Client: The target is flagellar motor switch protein FliN from Cellvibrio: MDTNVNSKEVSNIELDNLEPLSLGGKIVDSSKIALIQDVSVSLDVCIGSANVTVAELFELRKNSVLKLNAPSDAPVDLLLNGKVIARGNLVLVDENFGIQITDILD

The starting minibinder is: SRRRRIRKYERQIRANTELIQQAQRALRRLRASGDPGAADAIDTTRLMIAIFKIIRAIVREKLREARAEQ

Backbone model:
Amino acid sequence: MDTNVNSKEVSNIELDNLEPLSLGGKIVDSSKIALIQDVSVSLDVCIGSANVTVAELFELRKNSVLKLNAPSDAPVDLLLNGKVIARGNLVLVDENFGIQITDILD
Amino acid sequence: SRRRRIRKYERQIRANTELIQQAQRALRRLRASGDPGAADAIDTTRLMIAIFKIIRAIVREKLREARAEQ
Repeated sequence: MDTNVNSKEVSNIELDNLEPLSLGGKIVDSSKIALIQDVSVSLDVCIGSANVTVAELFELRKNSVLKLNAPSDAPVDLLLNGKVIARGNLVLVDENFGIQITDILD
Repeated sequence: SRRRRIRKYERQIRANTELIQQAQRALRRLRASGDPGAADAIDTTRLMIAIFKIIRAIVREKLREARAEQ
């Protein structure tokens, strides 16, 4: 088994799978996409958060366990530059974590 | 140069705005079609609009920063 992480699948999903192929025609003018294709963005997946007091924060140490506010079976958030754009199920892709998108936010 | 970057960012903002408008028009057509097979295309188009808006916001910030340089 190859040890290389295959990030091309995620990149292709972000660019190729978003669109024109599923309709048999073009939704948008692809030449305009070329004008913005070099803009860098950040994708993050968030599984949860916690609210703690400052007193609780100062009690943290190595091996502390912090409970998050999300149930273990809850959908996780997909963030583009810090804004949630979708939710989905945490999955495995080629021994890496991935997200299977189940809900799109606007 | 700074001026070349500003012109690039301005072009990118216009392109993003046009992409958003194209995708919004496509979304209206898909919703109006009443085609039960259009659900995946509707979802994909909604995601595209969200992505284009965020990219436009990024480039608007870059433009503001470039204009503020001395």

Consultant: All structures and binding effects here are computed predictions, with no experimental measurement behind them.

Client: What do Q22R, R46A and I54K do to the binder?

Consultant: Predicted affinity falls sharply, and the mutant has no reliable pose. Originally, binder Gln22 and Arg46 hydrogen-bond to the target's backbone at Asp29 and Ile104 respectively, Arg46 pairs with target Asp106, and Ile54 rests on target Leu80 and Lys83. Any of the edits could be responsible.

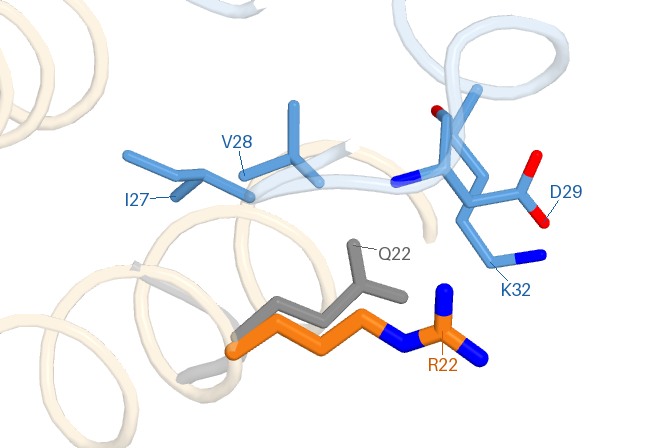
Q22R, overlaid on the earlier pose near target Val28 and Asp29, with the old side chain gray, the new one orange and target residues blue. Only one of the repeated predictions is pictured each time, with dashes for its possible hydrogen bonds; the text goes by what most predictions agree on, which may be fewer bonds.

Client: What about Q12I, L47A and I58F?

Consultant: They are predicted to be very damaging, with no dependable pose. Isoleucine cannot make binder Gln12's hydrogen bonds to target Asp38 and the Leu35 backbone. Alanine shortens the side chain covering target Ile85 and Ile104, while phenylalanine adds bulk by target Asn81. Their effects cannot be separated.

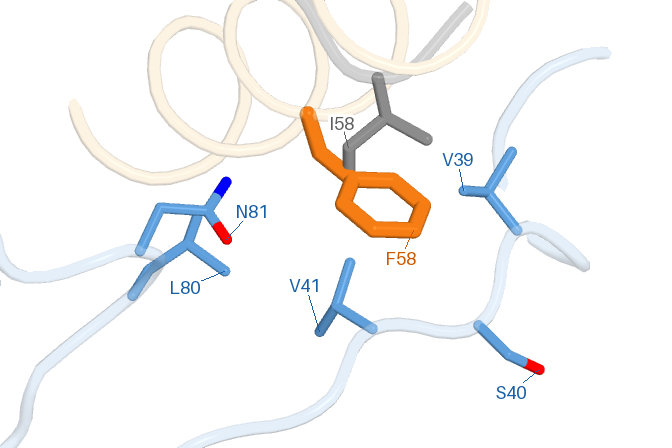
I58F near target Val39 and Asn81.

Client: And Q22R alone?

Consultant: The modelled interaction gets weaker. On the binder's first helix, Gln22 lies against target Val28 and bonds to the Asp29 backbone, whereas arginine finds no lasting partner. Binder Leu19, Met48 and Phe52 also lose Val28, suggesting that glutamine holds this target loop in place.

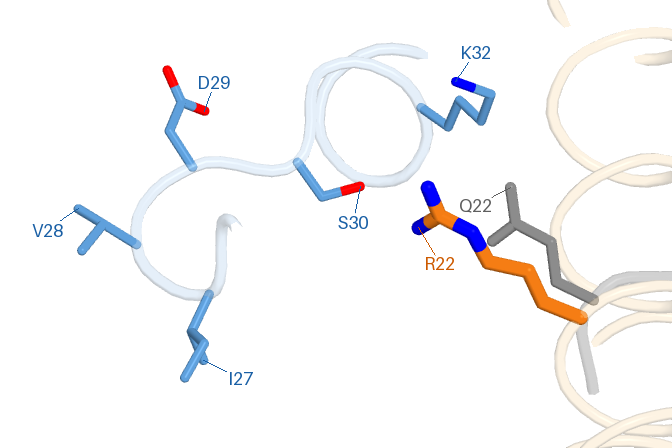
Q22R near target Val28 and Asp29.

Client: How does F52W fare, on the second helix?

Consultant: The calculation disfavors it. Binder Phe52 spans target Val28 and Ile36, but tryptophan keeps only Val28, and binder Leu47 loses target Ile85. The larger ring probably fits this hydrophobic patch less well.

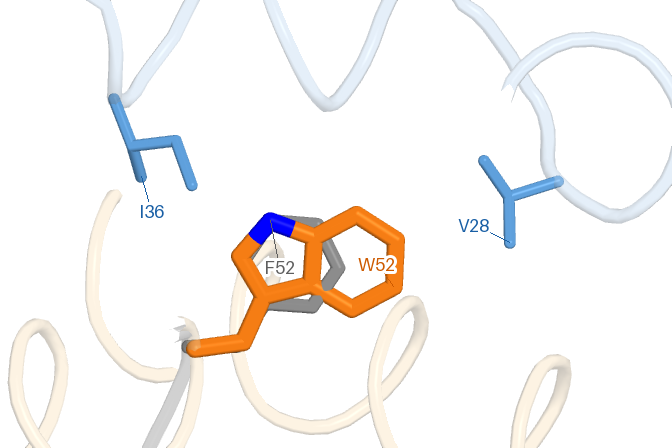
F52W with target Val28 and Ile36.

Client: What happens with L47F?

Consultant: Predicted affinity falls. The ring keeps leucine's contacts with target Ile85 and Ile104 and reaches Ile101 too, so the contacts do not explain the drop.

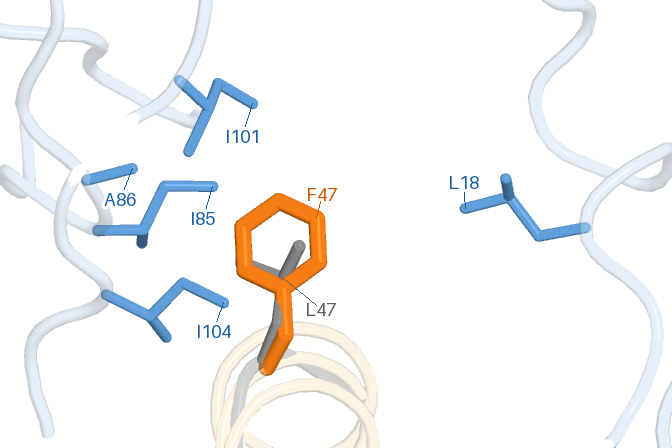
L47F among target Ile85, Ile101 and Ile104.

Client: What of Q12I, N16Q and A41K?

Consultant: This mutant is heavily disfavored by the calculation, and its placement is uncertain. Binder Asn16 originally touches target Ile36, while Ala41 has no steady partner. Both mutants carrying Q12I fare badly, hinting that glutamine's hydrogen bonds matter, though neither isolates the edit.

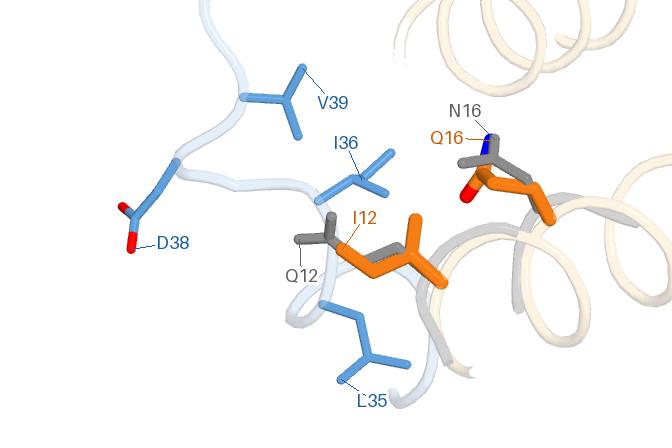
Q12I and N16Q near target Leu35, Ile36 and Asp38.

Client: And E18D?

Consultant: It is predicted to be tolerated, with essentially no change. The shorter aspartate gives up glutamate's packing against target Lys32 but keeps the salt bridge, so charge seems to matter more than length. The starting sequence remains the working design.

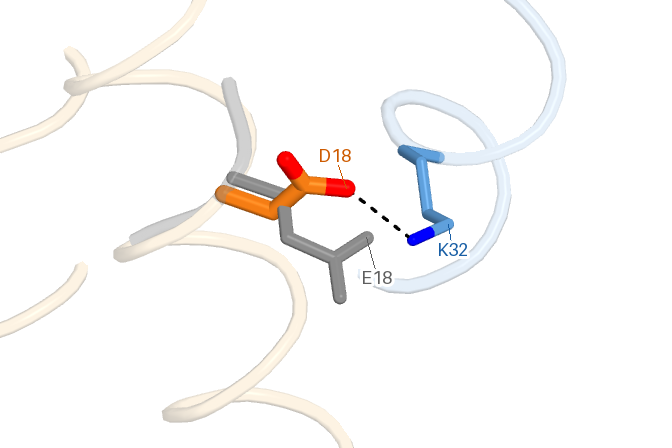
E18D beside target Lys32.

Client: What do A15F, L19Y and L30Y give?

Consultant: A weaker modelled interaction, in a shifted pose. Binder Phe15 extends beyond alanine's partner, target Leu35, to Val28, Lys32 and Ile36. But binder Tyr19 keeps only Val28, losing leucine's hold on target Lys32, Ile33 and Ile36. Binder Tyr30 makes no stable contact, and Gln12 loses its bond to target Asp38. The rings at 15 and 19 may crowd this surface.

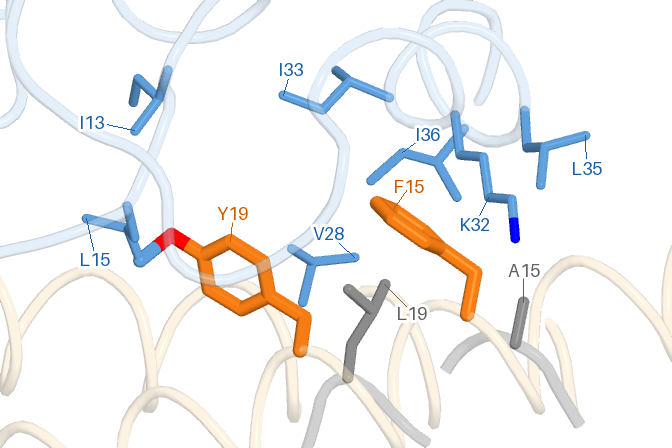
A15F and L19Y near target Val28, Lys32, Leu35 and Ile36.

Client: How about N16A?

Consultant: Predicted affinity rises, and this becomes the working design. The contacts offer no explanation: alanine gives up asparagine's contact with target Ile36, and binder Glu18 stops packing against target Lys32. Perhaps alanine steadies the helix, or removes a polar group from beside a hydrophobic one.

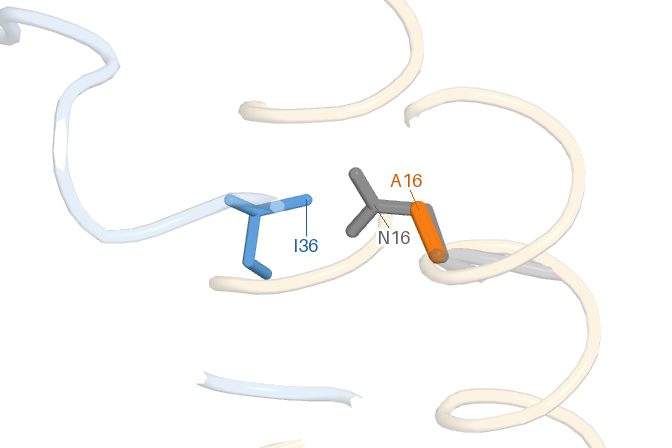
N16A near target Ile36.

Client: What do Q22H, T44S and I55L do on that background?

Consultant: The modelled interaction gets much weaker. Binder His22 trades Val28 and the Asp29 backbone bond for target Lys26. Binder Leu55 keeps isoleucine's partners, target Ile36 and Val39, and position 44 stays unengaged. Binder Leu19 also loses target Val28 and Ile36. Given Q22R, I suspect the loss of glutamine, without proof.

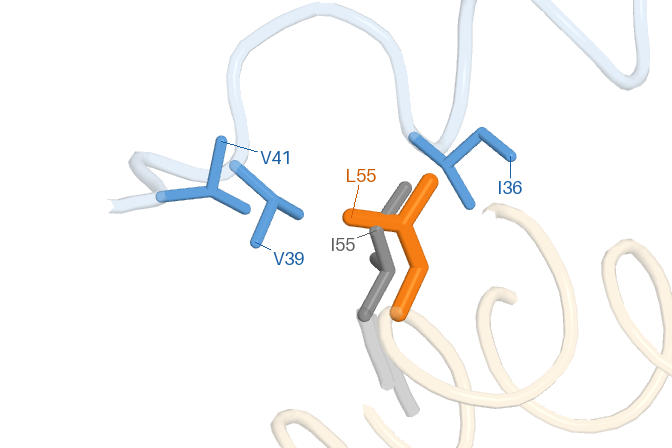
I55L near target Ile36 and Val39.

Client: And R29A, L30F and I58V?

Consultant: The calculation favors them, and all are carried forward. Binder Phe30 reaches target Ile27, which leucine did not, and Val58 sits against hydrophobic target Val39 instead of polar Asn81. Position 29 has no steady partner either way. Both new hydrophobic pairings could help, but neither is isolated.

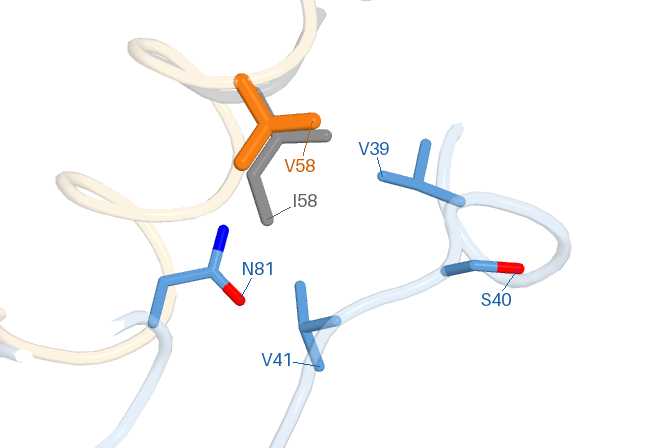
I58V near target Val39 and Asn81.

Client: What about A38R, D43Y and I54Y?

Consultant: Predicted affinity drops steeply. Binder Tyr43 swaps aspartate's packing on target Ile104 for a backbone bond to Thr102, Tyr54 adds target Ile85 to Leu80 and Lys83, and Arg38 finds no partner. Despite gains around target Leu23, Gly24 and Ile27, binder Lys8 and Gln12 both lose target Asp38, which may cost more.

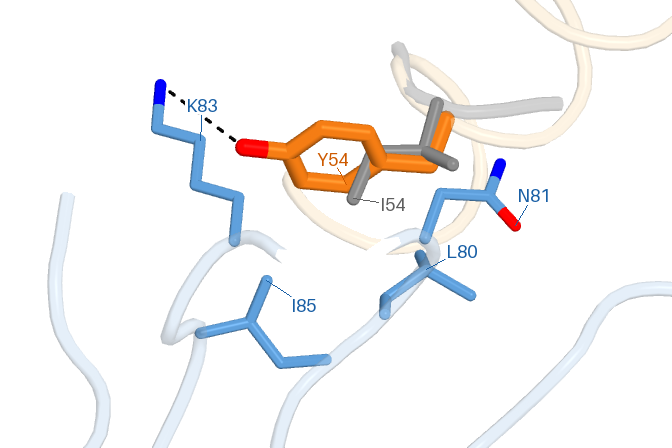
I54Y with target Leu80, Lys83 and Ile85.

Client: How do Q22D, D43K and L47M turn out?

Consultant: They are predicted to be damaging. Binder Asp22 and Lys43 form salt bridges with target Lys32 and Asp103 respectively, but the backbone bonds from binder positions 22 and 46 disappear. Binder Met47 keeps target Ile104 and loses Ile85. The new charge pairs apparently cannot compensate.

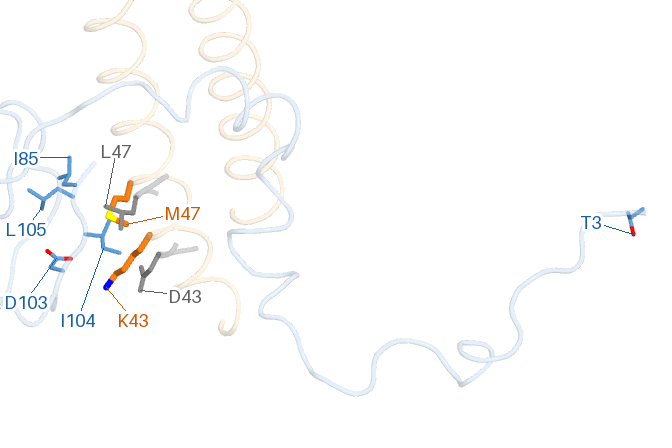
L47M and D43K near target Ile85, Asp103 and Ile104.

Client: And A26V?

Consultant: The modelled interaction weakens. Valine presses on target Ile27, which alanine only grazes, but binder Ala15 loses target Lys32 and Leu47 loses target Ile85. The branched side chain may nudge the binder out of position.

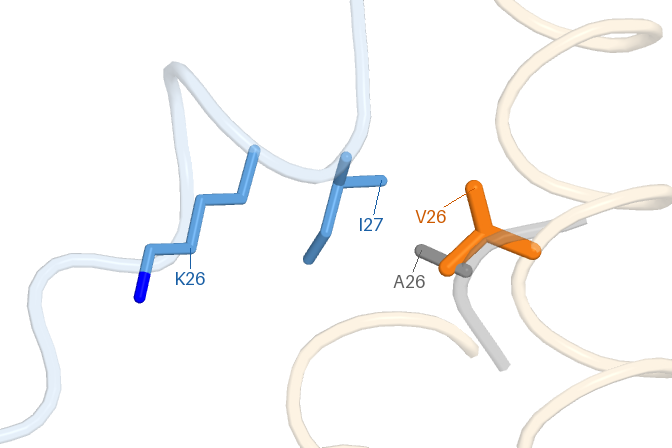
A26V beside target Lys26 and Ile27.

Client: What does A50I do?

Consultant: Predicted affinity is about unchanged, and the working design stays. Isoleucine keeps alanine's contact with target Ile85 and adds Asp106. Binder Thr45 gains target Ile27 while Leu47 loses Ile85, so the changes may cancel.

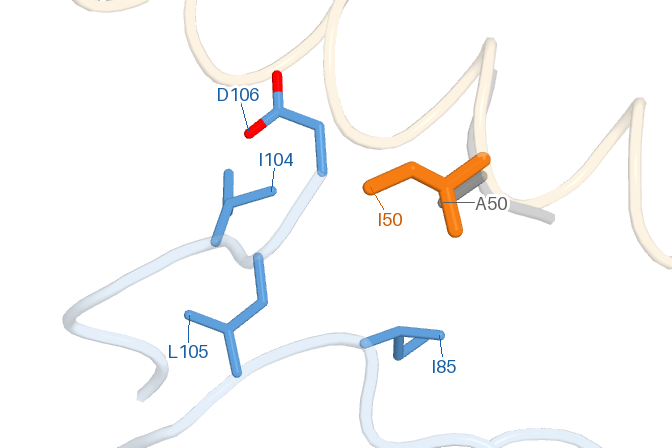
A50I near target Ile85 and Asp106.

Client: And A50I together with R11T and D40A?

Consultant: This combination is predicted to be advantageous and becomes the working design. Binder Ile50 behaves as before, Thr11 meets target Leu35 where arginine had no steady contact, and position 40 remains unengaged. Since A50I alone is neutral, the gain probably involves the other edits, perhaps through Thr11's methyl group lying against leucine.

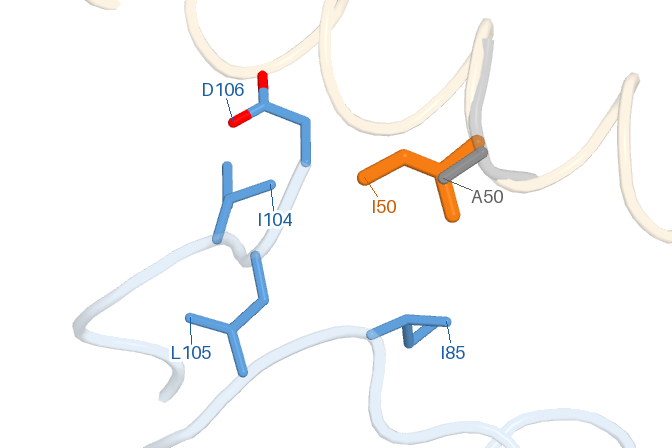
A50I in the combined mutant, near target Ile85 and Asp106.

Client: What about F30L, A39P and I54T?

Consultant: The calculation finds little difference, so they are not kept. Binder Leu30 loses target Ile27, Pro39 stays off the interface like alanine, and Thr54 keeps target Leu80 while exchanging Lys83 for Asn81. Binder Ile51 also loses Leu80. Neither Phe30 nor Ile54 seems indispensable.

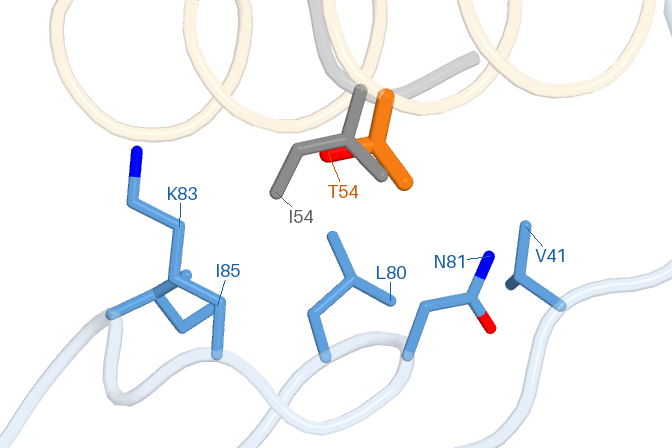
I54T near target Leu80, Asn81 and Lys83.

Client: Which design is best overall?

Consultant: The one carrying R11T, N16A, R29A, L30F, D40A, A50I and I58V. It has a confidently modelled interface and is predicted to bind far more strongly than the start: SRRRRIRKYETQIRAATELIQQAQRALRAFRASGDPGAAAAIDTTRLMIIIFKIIRAVVREKLREARAEQ

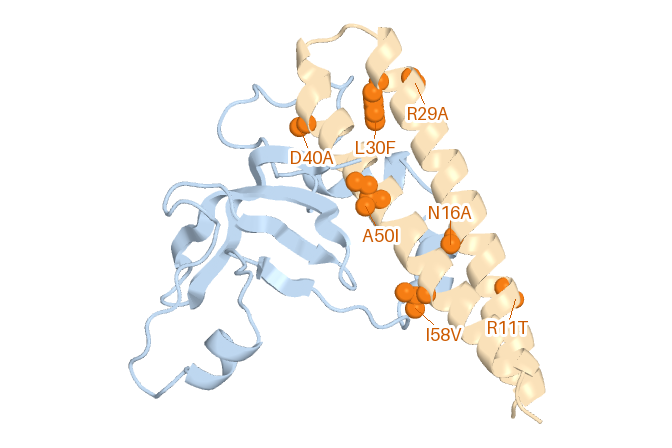
The final complex, with the target pale blue, the binder pale orange and changed side chains as orange spheres.

Client: What does this target want from a binder?

Consultant: The predictions favor closely fitted hydrophobic side chains. Binder Leu19, Met48, Phe52 and Ile55 cover the target surface formed by Ile27, Val28, Ile33, Ile36 and Val39, while Leu47, Ile50, Ile51 and Ile54 cover target Leu80, Ile85 and Ile104. Alanine suits binder position 16, and Thr11, Phe30 and Val58 add peripheral packing, though each arrives with other edits.

Among polar groups, they favor keeping binder Gln22 for the target's Asp29 backbone, and either acidic residue at 18 for target Lys32. Less directly, they support binder Lys8 and Gln12 facing target Asp38, and binder Arg46 holding the target's Ile104 backbone and Asp106.

They argue against replacing Gln22 and against enlarging binder positions 26, 47 and 52, at least with valine, phenylalanine and tryptophan respectively. Here, extra contacts alone do not ensure stronger predicted binding, especially when existing hydrogen bonds are lost.